Recognition of a Deazaflavin-Dependent Oxidoreductase by a Nanobody

The surface covered by this nanobody was a patch of beta strands and adjoining loops, where small aliphatic side chains and threonines lay among several arginines. It belonged to a nitroreductase family deazaflavin-dependent oxidoreductase from Chloroflexota. All structures and effects on binding described here were computed predictions, plausible but unmeasured.

Target sequence: MAESIEGRLGAEPYAYLTTTGRRSGEPREIEIWFAAQGDTIYLLNGGGSKPAGAADWVRNLRALPAAIVRIGGERFTAVPRFIAGAGTEDRLARDLLFAKYQPGNAGDLVGWRETGYPVALDLRPA

Starting nanobody: DVQLQESGGGLVQAGGSLRLSCAASGSISSMSIVGWWRQAPGKEREFVARIYRGSGPLLADSVKGRFTISIDSAENTLALQMNRLKPEDTAVYYCFAMRKGFYWGQGTQVTVSS

The two are predicted to dock like this:
Amino acid sequence: MAESIEGRLGAEPYAYLTTTGRRSGEPREIEIWFAAQGDTIYLLNGGGSKPAGAADWVRNLRALPAAIVRIGGERFTAVPRFIAGAGTEDRLARDLLFAKYQPGNAGDLVGWRETGYPVALDLRPA
Amino acid sequence: DVQLQESGGGLVQAGGSLRLSCAASGSISSMSIVGWWRQAPGKEREFVARIYRGSGPLLADSVKGRFTISIDSAENTLALQMNRLKPEDTAVYYCFAMRKGFYWGQGTQVTVSS
Repeated sequence: MAESIEGRLGAEPYAYLTTTGRRSGEPREIEIWFAAQGDTIYLLNGGGSKPAGAADWVRNLRALPAAIVRIGGERFTAVPRFIAGAGTEDRLARDLLFAKYQPGNAGDLVGWRETGYPVALDLRPA
Repeated sequence: DVQLQESGGGLVQAGGSLRLSCAASGSISSMSIVGWWRQAPGKEREFVARIYRGSGPLLADSVKGRFTISIDSAENTLALQMNRLKPEDTAVYYCFAMRKGFYWGQGTQVTVSS
């Protein structure tokens, strides 16, 4: 059981992210694409899809930066890191997500990769 | 499963201090994440501070240098020391904890008058 989340679960098609609703206080679970690196996963706030700002899951994580993540039946606690733009980790996150999902996707994901905002989640077993 | 109870709120003048405490029915040191968030009238909930097991504390930028979060394992409490309080800190403060689920208390009111 020394294998990283990347090695064990990186091929799973979805993560299930539970954040705390910033207004309601209730758990909010979404199904979301992810790419793993070691024990970190990267998510992408869909670029340009909401002109008014960040998606609800991002806003919830900013309001309470703690979450539960389920991948392949395993449950983790997670803390977010909001990646500053124009850096090595920013590029890595975008490229990992693109590499994982573009081959199976009917549409072109280049726009999503380049205009989205990546968020890292550092995971530990729950 | 885990019950949390905040205390220590009240009315204080700007520049003053308060210490909030959070008692838990289960072991705080066994939680993966413990912390504080707050909600001002008409506003969304706002992160204040957390401790992630095995890592140092994280504080929101708006409270860095003024607030300190700590765990007292012997008393099984989580504390938030709030110094140099500003009217903008007025809110209901909630203790939270996470392990396999989410737990939070009923909140304690902090009012900072100018």

Numbering ran sequentially along each chain, without an antibody scheme. Each nanobody mutant was made from, and compared with, the baseline, the best design up to that point.

Mutant 1. Changing arginines 50 and 53 to lysine in CDR2 was expected to hurt. Arg50 had rested against target Val79, and Arg53 had hydrogen-bonded through its backbone to target Arg124. The mutant could not be placed reliably, suggesting that positive charge alone was insufficient at one or both sites.

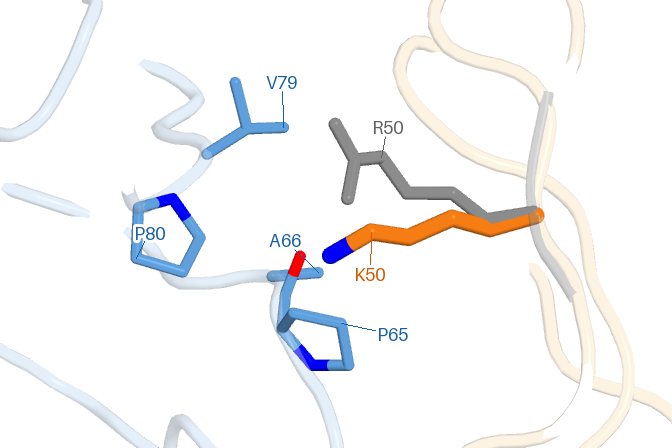
Arginine 50 to lysine, overlaid on the baseline pose near target Pro65 and Val79, with the old side chain gray, the new one orange and target residues blue. The close-ups each come from a single predicted structure, whose polar contacts are dashed; only those that persist from model to model count as bonds in the text.

Mutant 2. Arginine 53 to glutamate, with phenylalanine 96 to methionine in CDR3, was expected to hurt. The edits reversed a charge beside target Arg124 and removed the ring that had covered target Leu64. No dependable complex emerged to show which mattered.

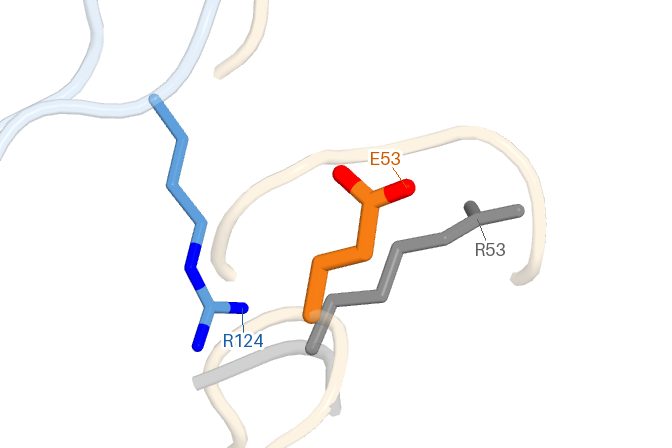
Arginine 53 to glutamate, beside target Arg124.

Mutant 3. Serine 55 to tyrosine in CDR2 and phenylalanine 102 to methionine in CDR3 were expected to help, and both entered the baseline. Position 55 traded a hydrogen bond to target Arg124 for packing against it. Met102 kept the contacts with target Thr18 and Ile68 and added Ala67, perhaps because a flexible chain followed the strands better than a ring. Binder Tyr52 also gained a hydrogen bond to the backbone of target Thr77.

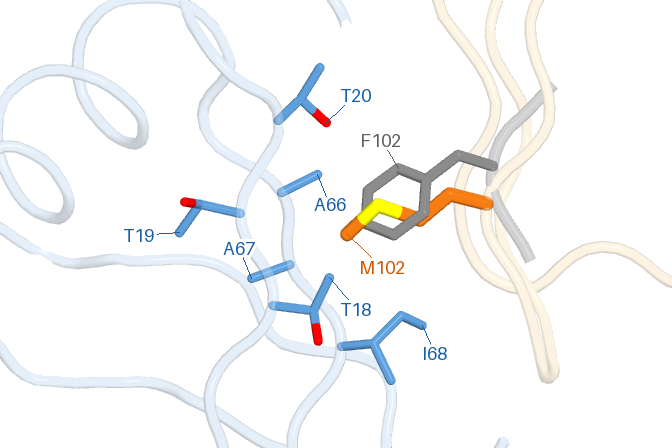
Phenylalanine 102 to methionine, among target Thr18, Ala67 and Ile68.

Mutant 4. Together, arginine 50 to phenylalanine, lysine 100 to alanine, glycine 101 to phenylalanine and methionine 102 to tryptophan were expected to hurt greatly. Phe50 lay against target Pro65 but could not donate arginine's hydrogen bond to that residue's backbone. Ala100 only grazed target Ala126, where lysine had packed, and position 101 stayed peripheral. Trp102 shifted from target Thr18 toward Thr20 and Ala66, while binder Ser32 and Tyr52 lost their hydrogen bonds to target Thr77. The added bulk apparently did not repay the lost polar contacts.

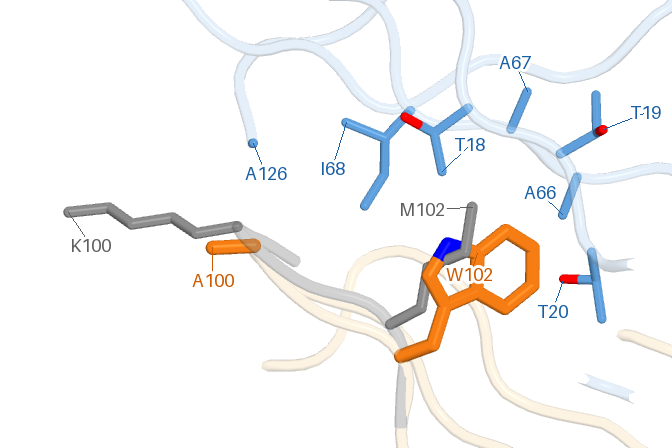
Methionine 102 to tryptophan and lysine 100 to alanine, with target Thr20, Ile68 and Ala126.

Mutant 5. Isoleucine 33 to valine in CDR1, with methionine 102 back to phenylalanine, was expected to hurt severely. Ile33 had spanned target Ala66, Thr77 and Val79, and Met102 had covered target Thr18, Ala67 and Ile68. The mutant had no reliable binding mode. Since the starting design had accommodated Phe102, the shorter valine was a plausible contributor.

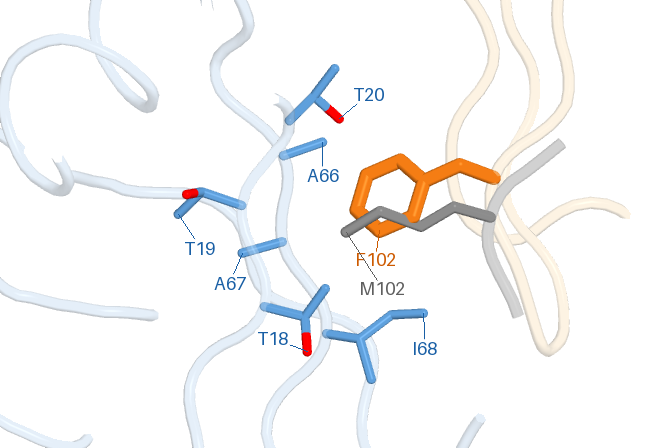
Methionine 102 to phenylalanine, near target Thr18, Ala67 and Ile68.

Mutant 6. The combination of isoleucine 33 to asparagine, tyrosine 52 to arginine, glycine 54 to aspartate and methionine 98 to leucine was expected to hurt greatly. Tyr52 had hydrogen-bonded to the target backbone at Thr77 and Asp122, Met98 had lain on target Ala66 and Ala67, and Gly54 had made little contact. The new arrangement was uncertain, but polar replacements at 33 and 52 probably suited target Val79 poorly.

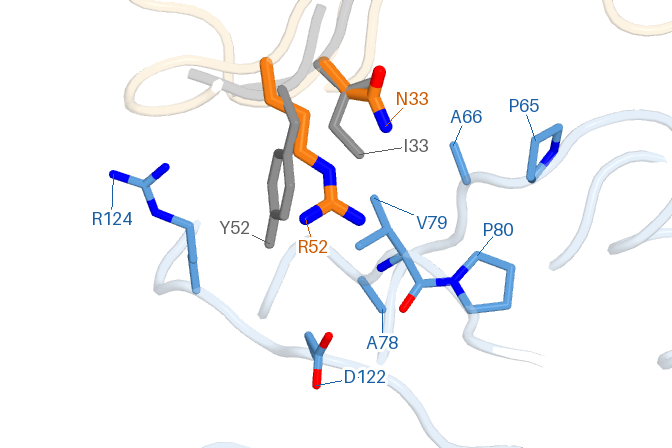
Tyrosine 52 to arginine and isoleucine 33 to asparagine, overlaid on the baseline pose near target Ala66, Val79 and Arg124.

Mutant 7. Tyrosine 52 to tryptophan and arginine 99 to serine were expected to help, and were carried forward. Trp52 gave up tyrosine's bonds to the target backbone but hydrogen-bonded to target Thr77 and packed against Asp122 as well as Val79 and Arg124. Framework Trp37 gained contact with target Thr20 and Gly25. Position 99 remained marginal, so the indole, a broad face with its own hydrogen-bond donor, seemed the likelier contributor, although it was not tried alone.

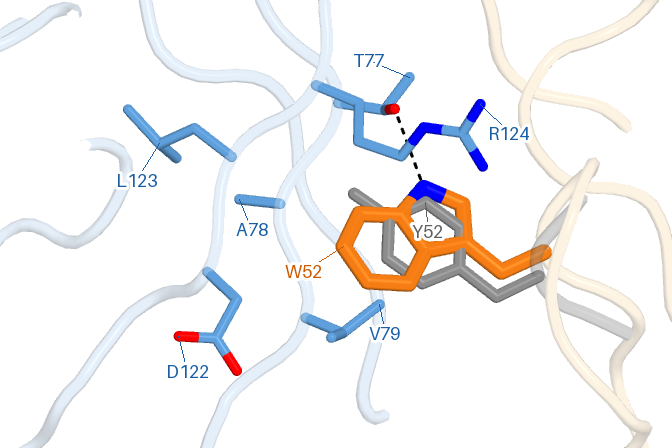
Tyrosine 52 to tryptophan, with target Thr77, Val79, Asp122 and Arg124.

Mutant 8. Changing isoleucine 33 to leucine and tyrosine 55 to aspartate was expected to help, giving a new baseline. Asp55 replaced ring packing with a salt bridge to target Arg124, a natural partner for a carboxylate. Leu33 kept target Ala66 but released Thr77. Binder Ser32 gained a hydrogen bond to the backbone of target Pro125 and contact with target Ala126, which binder Lys100 lost.

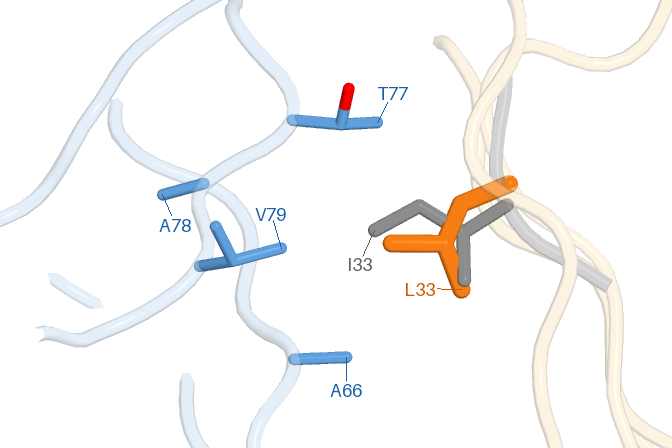
Isoleucine 33 to leucine, near target Ala66, Thr77 and Val79.

Mutant 9. Serine 32 to asparagine and leucine 33 to threonine, both in CDR1, were expected to hurt badly. Ser32 had hydrogen-bonded to target Thr77 and Pro125, and Leu33 had met target Ala66. No trustworthy complex was obtained; asparagine may have been too large, or threonine too short and polar.

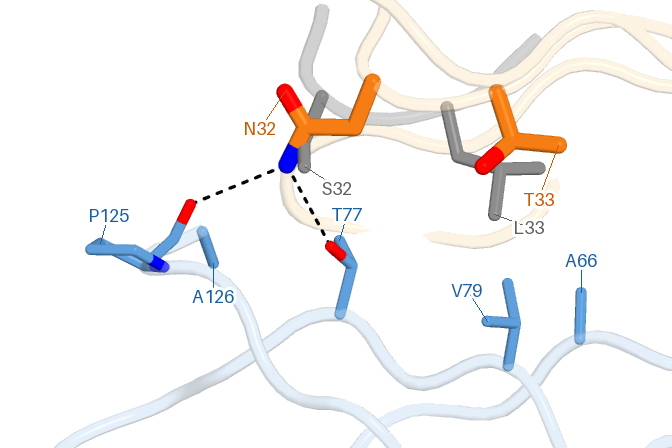
Serine 32 to asparagine and leucine 33 to threonine, with target Ala66, Thr77 and Pro125.

Mutant 10. Serine 32 to threonine with leucine 33 to methionine was expected to hurt greatly. The pair preserved a hydroxyl for target Thr77 and a nonpolar chain for target Ala66, yet its placement was unresolved. This part of CDR1 seemed sensitive to shape as well as polarity.

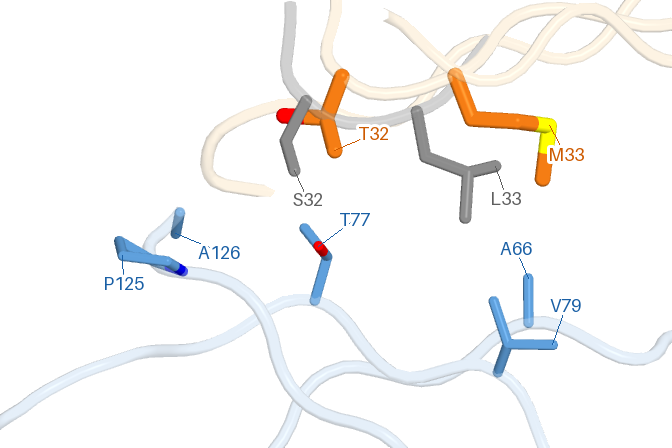
Serine 32 to threonine and leucine 33 to methionine, with target Ala66, Thr77 and Pro125.

Mutant 11. Together, leucine 33 to isoleucine, arginine 50 to tyrosine, glycine 56 to proline and glycine 101 to phenylalanine were expected to help, and all were retained. Tyr50 preserved arginine's bond to the backbone of target Pro65 and its contact with Val79, while adding packing on Pro65 and Ala66. Position 33 moved from target Ala66 to Thr77. Pro56 made no steady contact, and Phe101 merely brushed target Ile68 and Arg75. Binder Lys100 gained packing on target Arg75, whereas binder Ser32 let go of target Pro125 and Ala126. Tyrosine's pairing of ring and donor offered a plausible, though not isolated, explanation.

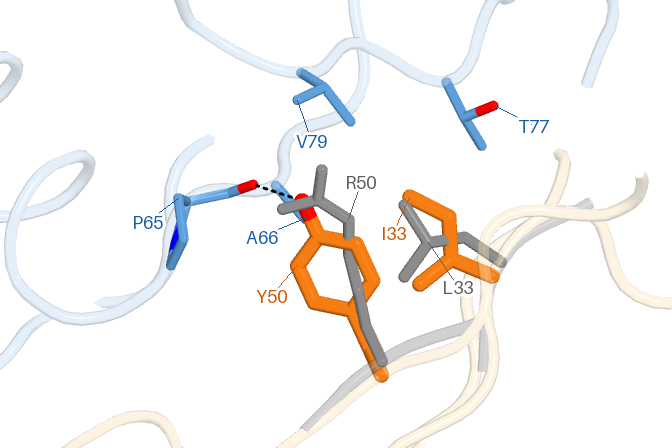
Arginine 50 to tyrosine and leucine 33 to isoleucine, with target Pro65, Ala66, Thr77 and Val79.

Mutant 12. Tyrosine 50 to isoleucine and serine 99 to tryptophan were expected to hurt severely. Ile50 still touched target Pro65 but lost the hydrogen bond and the contacts with target Ala66 and Val79, and binder Met98 left target Ala67. New packing, including Trp99 on target Ala126, apparently could not compensate.

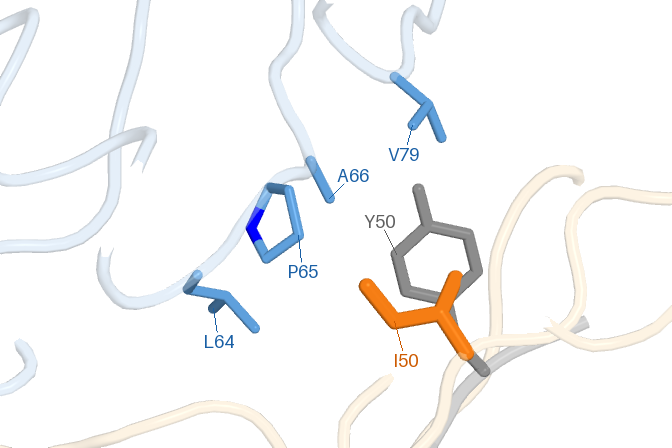
Tyrosine 50 to isoleucine, near target Pro65, Ala66 and Val79.

Mutant 13. Changing serine 32 to histidine and methionine 102 to tyrosine was expected to hurt greatly. Ser32 had bonded to target Thr77, and Met102 had fitted against target Thr18, Thr19 and Ile68. Rigid rings may have crowded either site, but no reliable structure was available to show it.

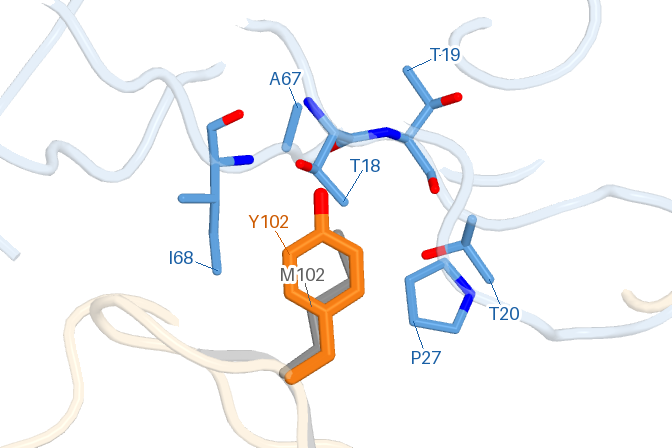
Methionine 102 to tyrosine, overlaid on the baseline pose near target Thr18, Thr19 and Ile68.

Mutant 14. Tyrosine 50 to arginine and tryptophan 52 to tyrosine, both reversions, were expected to hurt. Hydrogen bonds to target Pro65 and Thr77 persisted, but position 50 no longer packed against target Pro65 and Ala66, nor position 52 against target Ala78 and Asp122. Binder Lys100 also lost its packing on target Arg75. This suggested that the surface buried around the hydrogen bonds mattered too.

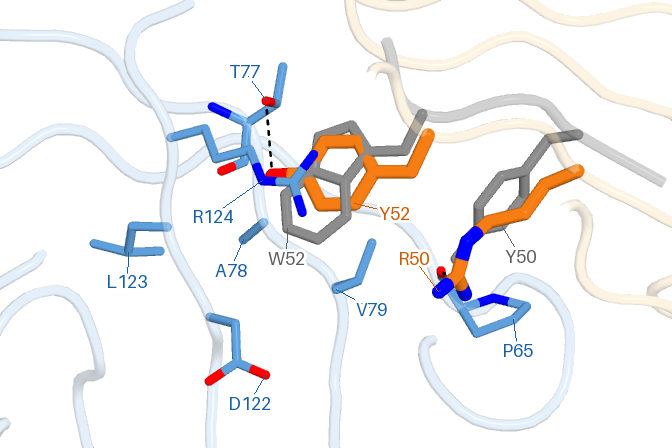
Tryptophan 52 to tyrosine and tyrosine 50 to arginine, with target Pro65, Thr77, Val79 and Arg124.

Mutant 15. Isoleucine 33 to valine, aspartate 55 to threonine, leucine 58 to lysine and serine 99 to arginine were expected to hurt badly. Val33 lost contact with target Thr77, and neutral Thr55 could not form the salt bridge to target Arg124. Binder Tyr50 and Trp52 lost their hydrogen bonds as well. Positions 58 and 99 made little or no contact before or after, which pointed tentatively to the other two edits.

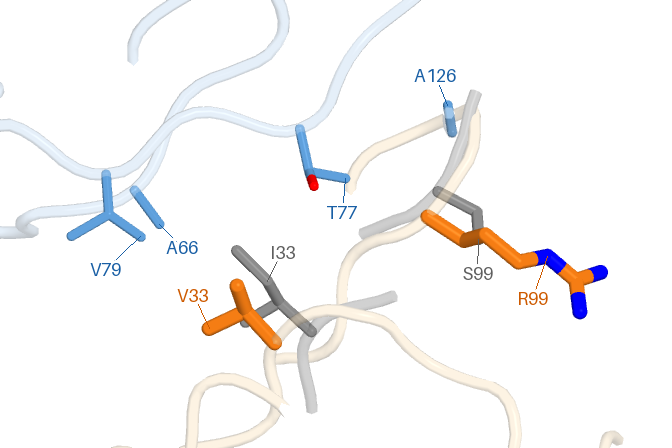
Isoleucine 33 to valine and serine 99 to arginine, with target Ala66, Thr77, Val79 and Ala126.

Mutant 16. Aspartate 55 to glutamate with serine 99 to glycine was expected to hurt. Glu55 kept the salt bridge to target Arg124 and added packing there, position 99 stayed marginal, and binder Trp52 lost target Ala78. These modest shifts did not clearly explain the outcome.

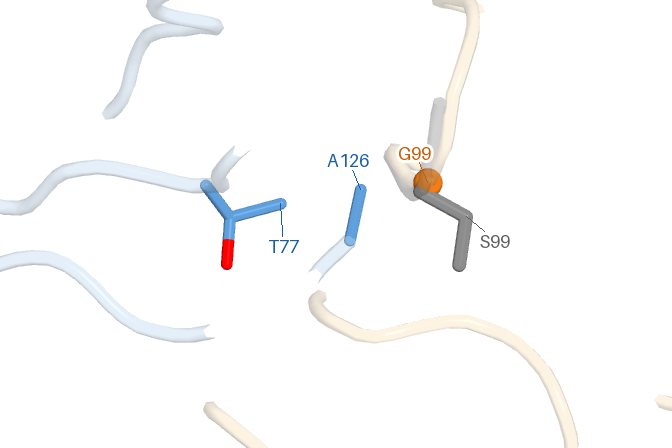
Serine 99 to glycine, near target Thr77 and Ala126.

The best design overall was mutant 11, predicted to be far better than the start. It differed from the starting nanobody in carrying Tyr50, Trp52, Asp55, Pro56, Ser99, Phe101 and Met102.

Final nanobody: DVQLQESGGGLVQAGGSLRLSCAASGSISSMSIVGWWRQAPGKEREFVAYIWRGDPPLLADSVKGRFTISIDSAENTLALQMNRLKPEDTAVYYCFAMSKFMYWGQGTQVTVSS

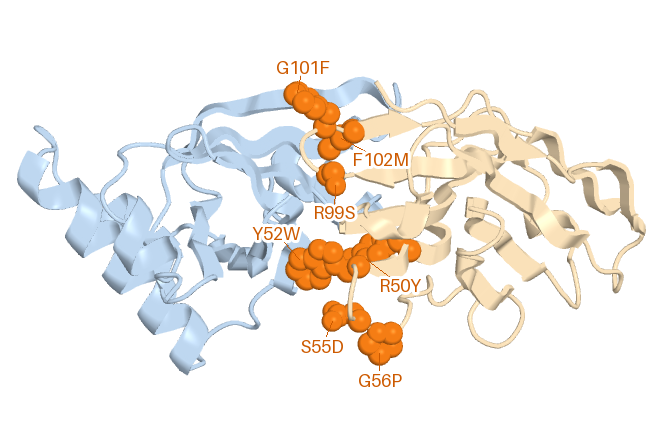
The whole final complex, with the target pale blue, the nanobody pale orange and side chains that differ from the start as orange spheres.

The predictions favored a binder that used its framework as well as its loops. Framework Glu44 paired with target Arg22 and Arg23, binder Arg45 and Phe47 made backbone hydrogen bonds to target Arg22 and Ala63, and binder Trp37 joined Phe47 and Phe96 over target Leu64. These framework residues were never edited. In CDR2, the predictions favored aromatic hydrogen-bond donors, tyrosine at 50 for the backbone of target Pro65 and tryptophan at 52 for target Thr77, with aspartate at 55 facing target Arg124. They also favored a small serine at 32, isoleucine or leucine at 33, and flexible methionines at 98 and 102 along the target's Ala66 to Ile68 stretch. The changes to avoid, inferred from edits made in combination, were removing the donor at 50, enlarging 32, making 33 shorter or polar, and placing an aromatic ring at 102.